# Side-chain swaps in a minibinder against a PepSY domain-containing protein

The target was a PepSY domain-containing protein from an unclassified Caulobacter.

Target sequence: MRPLPVRRQVASDDVPAALSQRARDLTERAAAPRRLLEGRTIYITTEKLRVKADNGEEGRPLYQVTHYRYVDDTAIVSVVDLERGAVLNQREVPHLPVMLTAEELAQARELALAQPPVREALARYPNVTVEPLLVRVGNDRDPWFGHRVVRLLFRVDRDYLTRPIVYVDLTTRRVQIGEEAHQHD

Starting binder sequence: EKYYFEQFDYLTQEFILFIIENKIKAYNYKAQKKAVKKFAKKNDYSYKESLKRLTPFFKDHFGR

This is the structural model for those sequences.
């Protein structure tokens, strides 16, 4: 019997928007001399880090800010001390899976709906919910290796549609419409 | 090898794809348990643990 997949946590939403924005601003300013966010990059999330003091009490809050750089499939991970207004470190982490943002989902939806076959397939349904699945390939010979690819699932009420089968490669901004639900060979 | 990384729990993603591929509709608890049992058997997962992990998805998408 196989173990279940490791439980992945979604990004914390307990960081107030104002603090998240301050951490992001500090991070983006600190990244400029090294050009870490040059080119097409996006902000992913800010997470609170819990740091314990020597006596076992919670230390001062630190924040981890994550950006993503498309050109080389690289996460930029920064640690921020908001109380001191300082960025403690910034690291480039190639091929680190990071969550899909609402902005990216909106882009993927727009690209998909620009395709006539997708619009035609969905037109007969009154209220379609679009849900994203990020697609990763482990084989570095696969053309999607290092690409940020989203499979869009379409749901009407409680029913997932079997078609259209839609993948959006956000790295190239290309849409692939398939005949089958899986392309793993 | 292709795999899915998502904002949902990974098991939930596998299950959603499973019900799409098999055209399964799991509108009530009995049907949900039956679907999870088939899913777990196909993937050699524990039924009990799979159902436990999928409960939040069922609450969110299929209601009480």
């Amino acid at each position: 019997m196989r173990p279940l997949p490791v439980r992945r946590q979604v990004a914390s939403d307990d960081v107030p928007a104002a603090l998240s924005q301050r951490a992001r601003d500090l991070t983006e300013r600190a990244a400029a001399p090294r050009r870490l966010l040059e080119g097409r990059t996006i902000y992913i999330t800010t997470e609170k880090l819990r740091v314990k003091a020597d006596n076992g009490e919670e230390g001062r809050p630190l924040y981890q800010v994550t950006h993503y750089r498309y050109v080389d499939d690289t996460a930029i991970v920064s640690v921020v001390d908001l109380e001191r207004g300082a960025v403690l470190n910034q690291r480039e982490v190639p091929h680190l899976p990071v969550m899909l943002t609402a902005e990216e989902l909106a882009q993927a939806r727009e690209l998909a709906l620009a395709q006539p076959p997708v619009r035609e397939a969905l037109a007969r349904y009154p209220n379609v919910t679009v849900e994203p699945l990020l697609v990763r390939v482990g084989n570095d010979r696969d053309p999607w290796f290092g690409h940020r690819v989203v499979r869009l699932l379409f749901r009407v009420d409680r029913d997932y549609l079997t078609r259209p089968i839609v993948y959006v490669d956000l790295t190239t901004r290309r849409v692939q419409i398939g005949e089958e639900a899986h392309q793993h060979d | 090898e292709k795999y899915y990384f998502e904002q949902f729990d990974y098991l939930t993603q596998e299950f959603i794809l499973f019900i799409i591929e098999n055209k399964i509709k799991a509108y009530n608890y009995k049907a949900q348990k039956k679907a999870v049992k088939k899913f777990a058997k196909k993937n050699d997962y524990s039924y009990k643990e799979s159902l436990k992990r999928l409960t939040p998805f069922f609450k969110d998408h299929f209601g009480r």

All structures and outcomes here were computed, with no binding measurement behind them.

1. The first trial put arginine in place of the binder's Glu1. Predicted affinity hardly moved, and the starting design remained the parent, the best design so far and the basis for the next swap. Glu1 had only grazed target Arg136 and its neighbours, and arginine found no lasting partner. The binder shifted, and its Tyr3 lost a backbone hydrogen bond to target Arg136. The contacts did not explain why this cost so little.

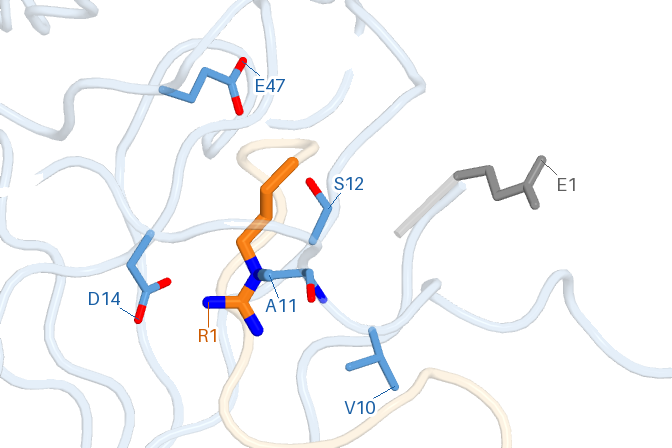
Arginine (orange) in place of binder Glu1 (gray, with the old binder overlaid on the new pose), with target Val10, Asp14 and Glu47 in blue. The close-ups each come from a single predicted structure, whose polar contacts are dashed; the description keeps to bonds found in a majority of the models.

2. With valine in place of Thr12 and alanine in place of Gln13, both in the first helix, the binder outperformed the parent in silico and replaced it. Position 12 made no consistent target contact before or after, while alanine lay against target Leu133 as glutamine had. A small nonpolar group may have suited that leucine better than a polar amide, but neither swap was tested alone.

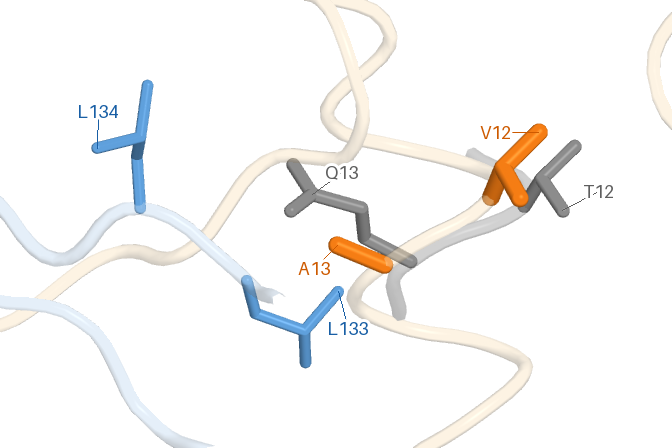
Valine and alanine in place of binder Thr12 and Gln13, with target Leu133 and Leu134.

3. Glutamate in place of the binder's Gln7 and threonine in place of His61 left predicted affinity level, so neither was kept. Loop position 7 traded contact with target Met99 for contact with Leu133 and hydrogen bonds to Arg8 and Leu134. In the third helix, threonine still touched target Arg155 but lacked histidine's hydrogen bond to target Glu131. Gains and losses may have cancelled.

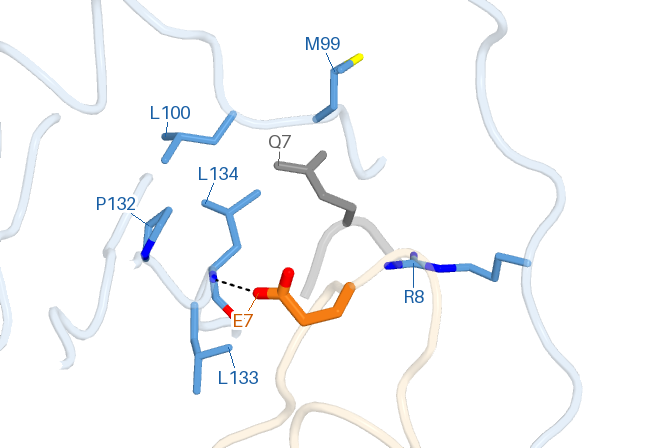
Glutamate in place of binder Gln7, with target Arg8, Met99, Leu133 and Leu134.

4. With methionine in place of Phe62, in the third helix, the binder roughly matched the parent in silico, and the parent stayed. The ring's packing against target Arg158 disappeared, but the hydrogen bond to that residue survived. It came from the binder's backbone, which may explain why a different side chain was tolerated.

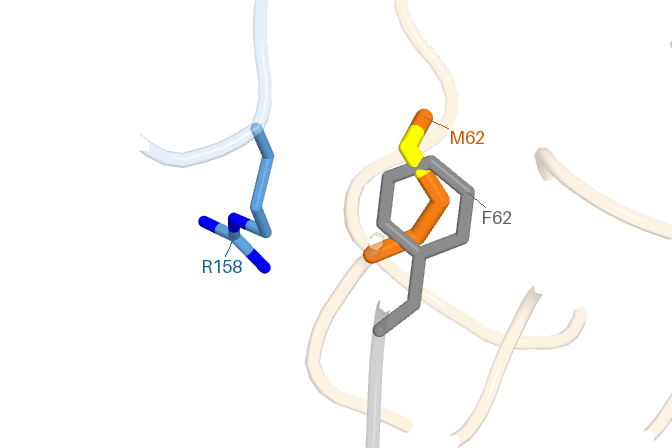
Methionine in place of binder Phe62, with target Arg158.

5. The binder next received leucine in place of Ala13 and isoleucine in place of Tyr45. Predicted affinity fell sharply, and the pair was dropped. In the parent, Ala13 touched target Leu133, and the loop residue Tyr45 lay along target Arg2 through Pro5. Crowding at position 13 or loss of the broad ring could have been responsible, but the variant could not be placed reliably on the target.

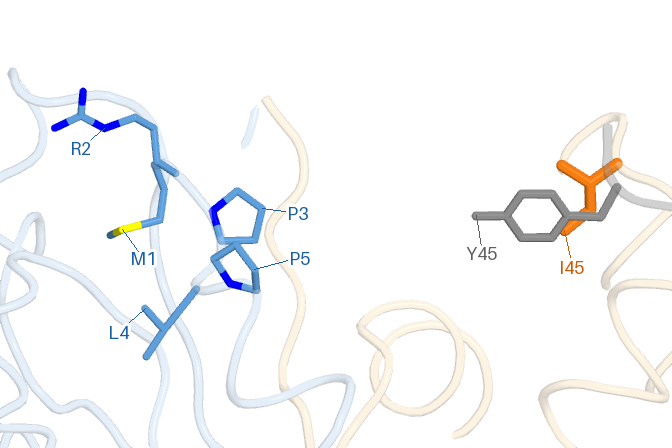
Isoleucine in place of binder Tyr45, with target Met1 through Pro5.

6. Methionine in place of Tyr10, in the binder's first helix, raised predicted affinity and was carried forward. Both side chains rested on target Pro5, so the gain came with the same partner. A flexible, nonpolar methionine perhaps fitted around the proline ring more comfortably than a rigid tyrosine.

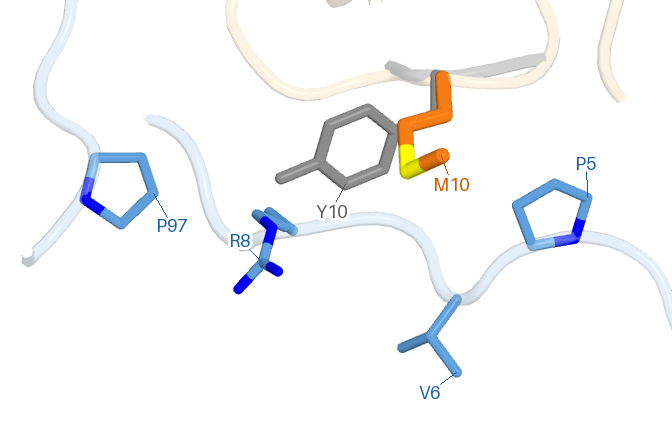
Methionine in place of binder Tyr10, with target Pro5, Val6, Arg8 and Pro97.

7. Given tyrosine in place of Asp9 and methionine in place of Ser46, both in loops, the binder badly underperformed in silico and was set aside. Asp9 had formed a salt bridge with target Arg7, and Ser46 had touched target Met1. Neutral tyrosine could not supply that charge pairing, but with two swaps and no dependable model of the complex, the cause remained open.

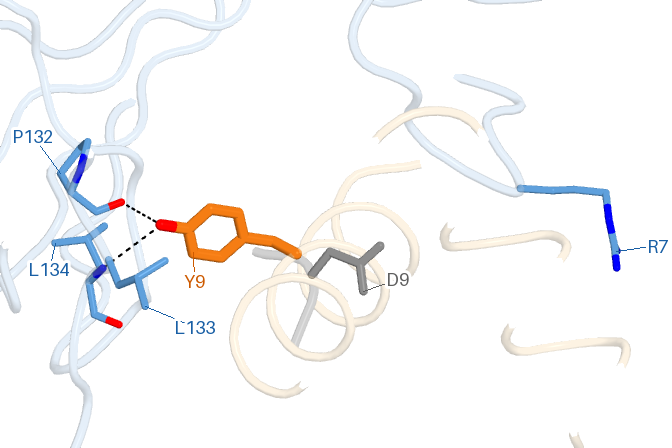
Tyrosine in place of binder Asp9, with target Arg7 and Pro132 through Leu134.

8. Leucine in place of the binder's Phe5 came with alanine in place of Ile16. Predicted affinity fell steeply, and the parent was retained. Phe5, on the binder's strand, had paired its backbone with target Leu134 and nestled among target Arg8, Leu134 and Arg136. Ile16, in the first helix, had met target Tyr160. Both swaps removed nonpolar surface, a plausible cost, although the variant's position was too uncertain to interpret.

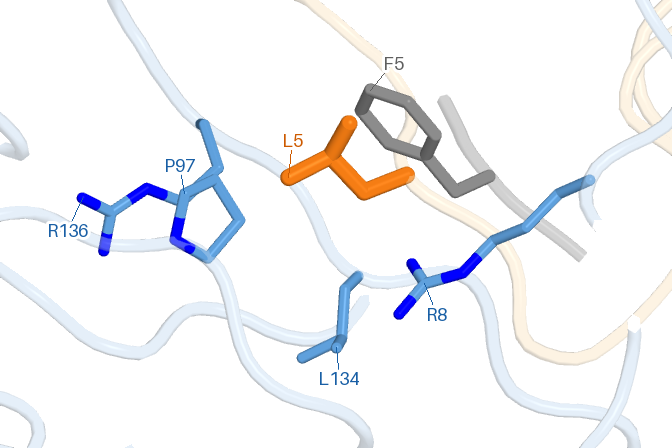
Leucine in place of binder Phe5, with target Arg8, Pro97, Leu134 and Arg136.

9. With isoleucine in place of Tyr3 and arginine in place of His61, the binder outperformed the parent in silico, and both swaps were kept. Strand position 3 stopped packing against target Arg136 but preserved their backbone hydrogen bond. His61 had only brushed target Glu131 in this parent, whereas the longer, positive arginine formed a salt bridge with it, and its backbone bonded to target Arg155. Binder Phe57 also gained contact with target Tyr160. The charge pair was an attractive explanation, though its share was not isolated.

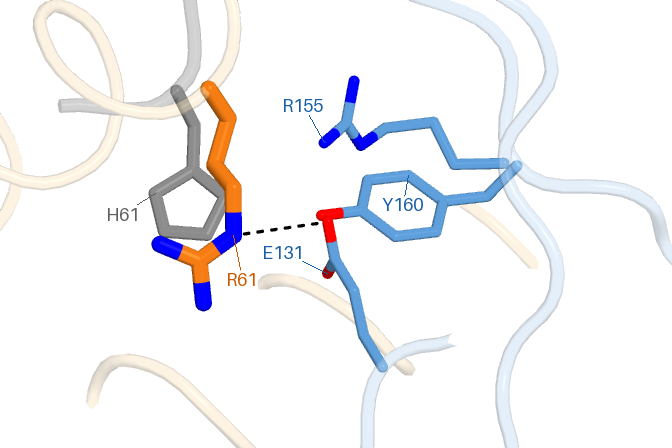
Arginine in place of binder His61, with target Glu131, Arg155 and Tyr160.

10. Methionine in place of the binder's Lys25 and glutamate in place of Arg53 lowered predicted affinity and were discarded. Loop position 25 still touched target Asp159 but lost the salt bridge. In the third helix, Arg53 had sat near the like-charged target Arg7, yet glutamate formed no bridge there. It kept only target Leu4, losing contact with Arg7 and a hydrogen bond to the Pro5 backbone. Together, the losses apparently outweighed any relief of repulsion.

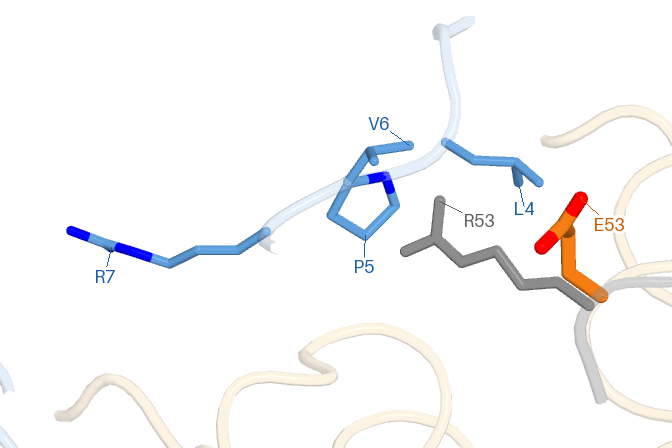
Glutamate in place of binder Arg53, with target Leu4 through Arg7.

11. This trial combined leucine in place of the binder's Glu1 with proline in place of Asp9. Predicted affinity fell far below that of the parent, which stayed. Leucine gained a backbone hydrogen bond to target Gly138, but proline gave up the salt bridge to target Arg7, and binder Phe8 parted from target Arg8 and Met99. The missing charge or proline's constrained backbone may have unsettled this loop.

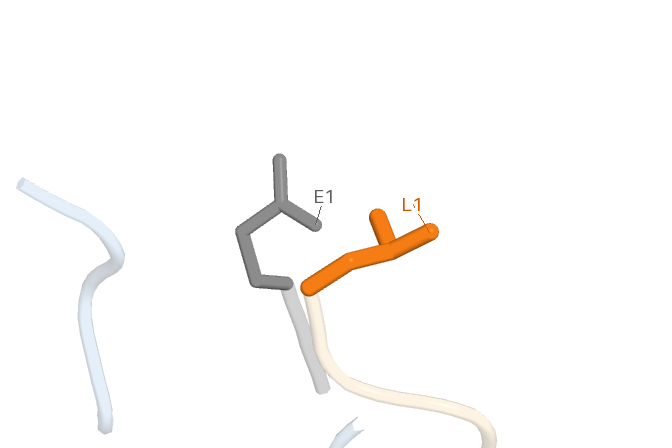
Leucine in place of binder Glu1, with no target residue near enough to be drawn.

12. Valine in place of Leu11, in the binder's first helix, made little difference in silico and was not adopted. The shorter side chain still reached target Leu4 and Pro5, suggesting that either aliphatic residue could cover this patch. Losses elsewhere, including the backbone hydrogen bond from binder Arg61 to target Arg155, carried no evident penalty.

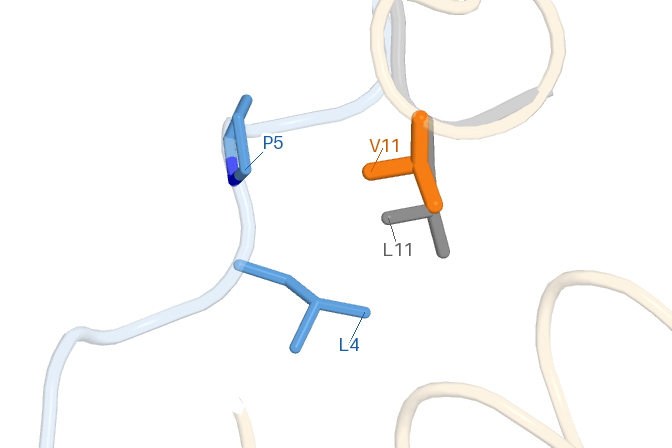
Valine in place of binder Leu11, with target Leu4 and Pro5.

13. With leucine in place of Glu6, in the loop after the strand, the binder underperformed in silico, so glutamate stayed. Both residues lay against target Leu133, and making that contact more hydrophobic brought no net benefit. The cost may have been indirect, since binder Ser46 and Phe57 lost touch with target Met1 and Tyr160, respectively.

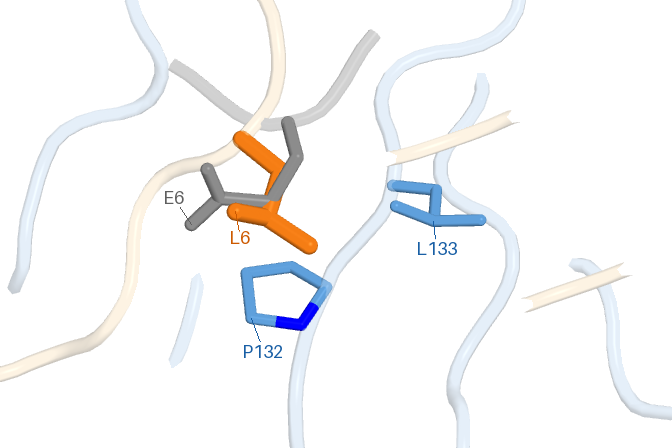
Leucine in place of binder Glu6, with target Pro132 and Leu133.

14. Tyrosine in place of the binder's Arg61 caused a large fall in predicted affinity and was rejected. The ring still touched target Glu131, but the salt bridge and the backbone hydrogen bond to target Arg155 were gone. Binder Phe57 and Phe62 also left target Tyr160. This single swap supported the inference that a positive charge opposite Glu131 helped seat the third helix.

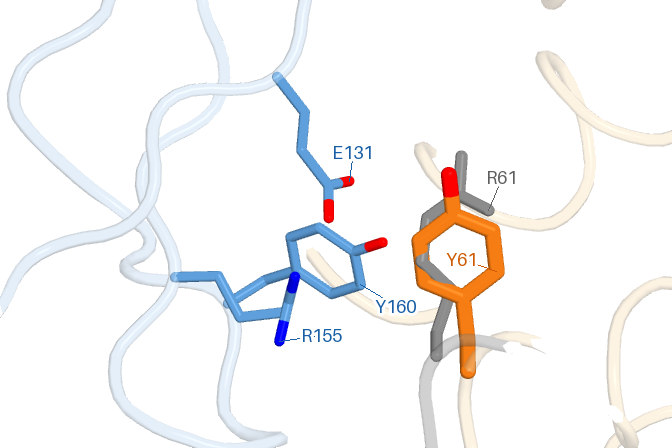
Tyrosine in place of binder Arg61, with target Glu131, Arg155 and Tyr160.

15. Carrying serine in place of Tyr4 on its strand, the binder greatly underperformed in silico, and the parent stood. Tyrosine had covered target Leu133, Val135 and Arg151 and hydrogen-bonded to target Tyr167. Serine scarcely reached the target, and binder Glu6 and Ala13 also came away from Leu133. A hydroxyl without the ring's reach and surface seemed insufficient.

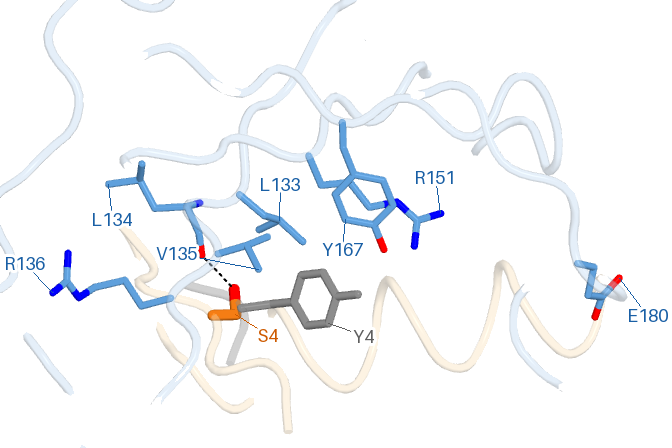
Serine in place of binder Tyr4, with target Leu133, Val135, Arg151 and Tyr167.

16. Arginine in place of the binder's Tyr4 was paired with proline in place of Phe8. Predicted affinity fell heavily, and neither swap survived. The loop residue Phe8 had fitted among target Arg8, Pro97, Val98, Met99 and Leu134. In a shifted pose, proline touched target Val10, and positions 4 and 8 made backbone hydrogen bonds to target Arg136 and Arg8, respectively. These probably could not compensate for two well-packed rings.

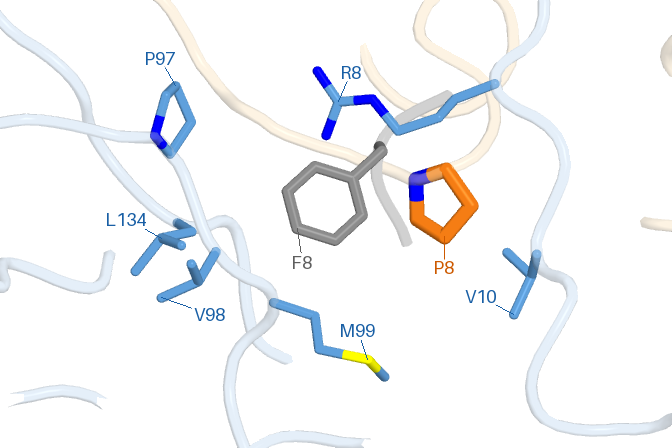
Proline in place of binder Phe8, with target Arg8, Val10, Pro97 through Met99 and Leu134.

17. With phenylalanine in place of Tyr4 and valine in place of Glu14, the binder underperformed by a wide margin in silico and was dropped. Glu14, in the first helix, had only skimmed target Pro5. The binder moved, neither new residue held a target contact, and its Ile3 lost backbone pairing with target Arg136. Removing the hydroxyl that bonded to target Tyr167 may have mattered, but so may valine's low helix propensity.

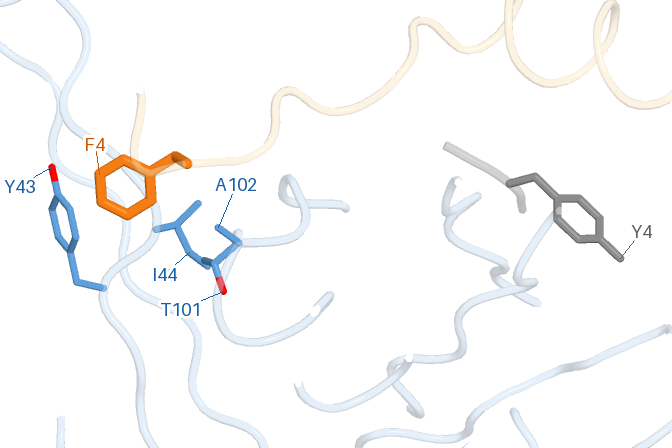
Phenylalanine in place of binder Tyr4, with the old binder overlaid on the new pose and target Tyr43, Ile44, Thr101 and Ala102 drawn.

18. Leucine in place of both Met10 and Ala13 in the binder sent predicted affinity sharply down, leaving the parent unchanged. The leucines still met target Pro5 and Leu133, respectively, but binder Phe8 and Asp9 lost packing against target Arg8 and Arg7. Leucine at position 13 had also accompanied the large fall in trial 5, suggesting limited room there, although it was never tested alone.

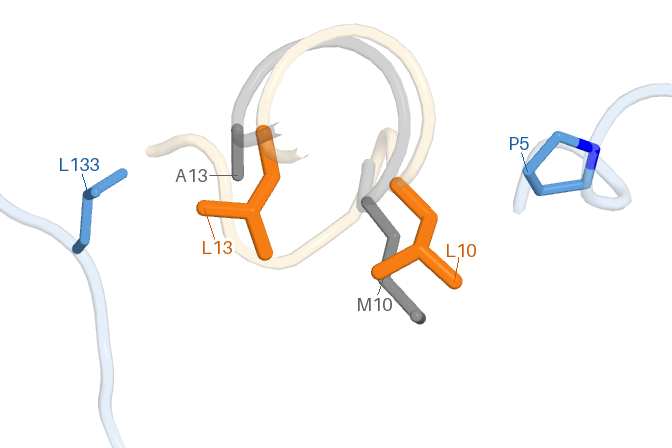
Leucines in place of binder Met10 and Ala13, with target Pro5 and Leu133.

The best design overall came from trial 9 and far outperformed the starting binder in silico, with a confidently predicted interface. Its accumulated swaps gave it Ile3, Met10, Val12, Ala13 and Arg61.

Final binder sequence: EKIYFEQFDMLVAEFILFIIENKIKAYNYKAQKKAVKKFAKKNDYSYKESLKRLTPFFKDRFGR

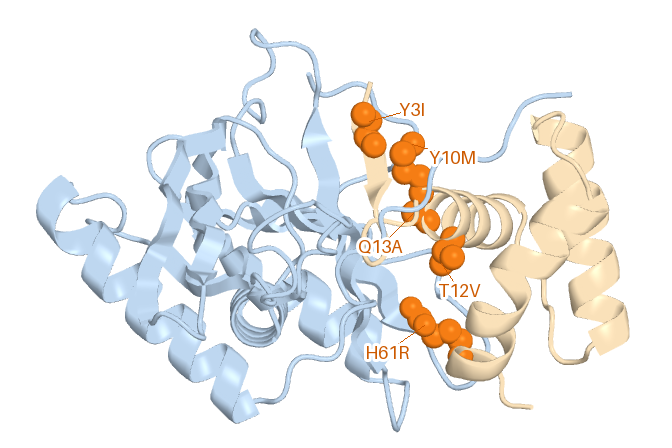
The final complex, with the target pale blue, the binder pale orange and the side chains that differ from the start as orange spheres.

The predictions favored a binder strand whose positions 3 and 5 paired by backbone with target Arg136 and Leu134, with tyrosine between them to cover target Leu133 and Val135 and reach Tyr167. Single swaps supported this tyrosine, along with methionine at 10 against target Pro5, arginine at 61 opposite target Glu131, and glutamate over leucine at 6. Paired swaps pointed less firmly to aromatic rings at binder positions 5, 8 and 45, a small residue at 13, Ile16 against target Tyr160, Arg53 along the target's N-terminal segment, and salt bridges from binder Asp9 and Lys25 to target Arg7 and Asp159. Binder positions 11 and 62 each tolerated another nonpolar residue. The changes to avoid, by these predictions, were shrinking Tyr4, removing the charge pairs and, more tentatively, adding bulk at 13 or putting proline at 8 or 9.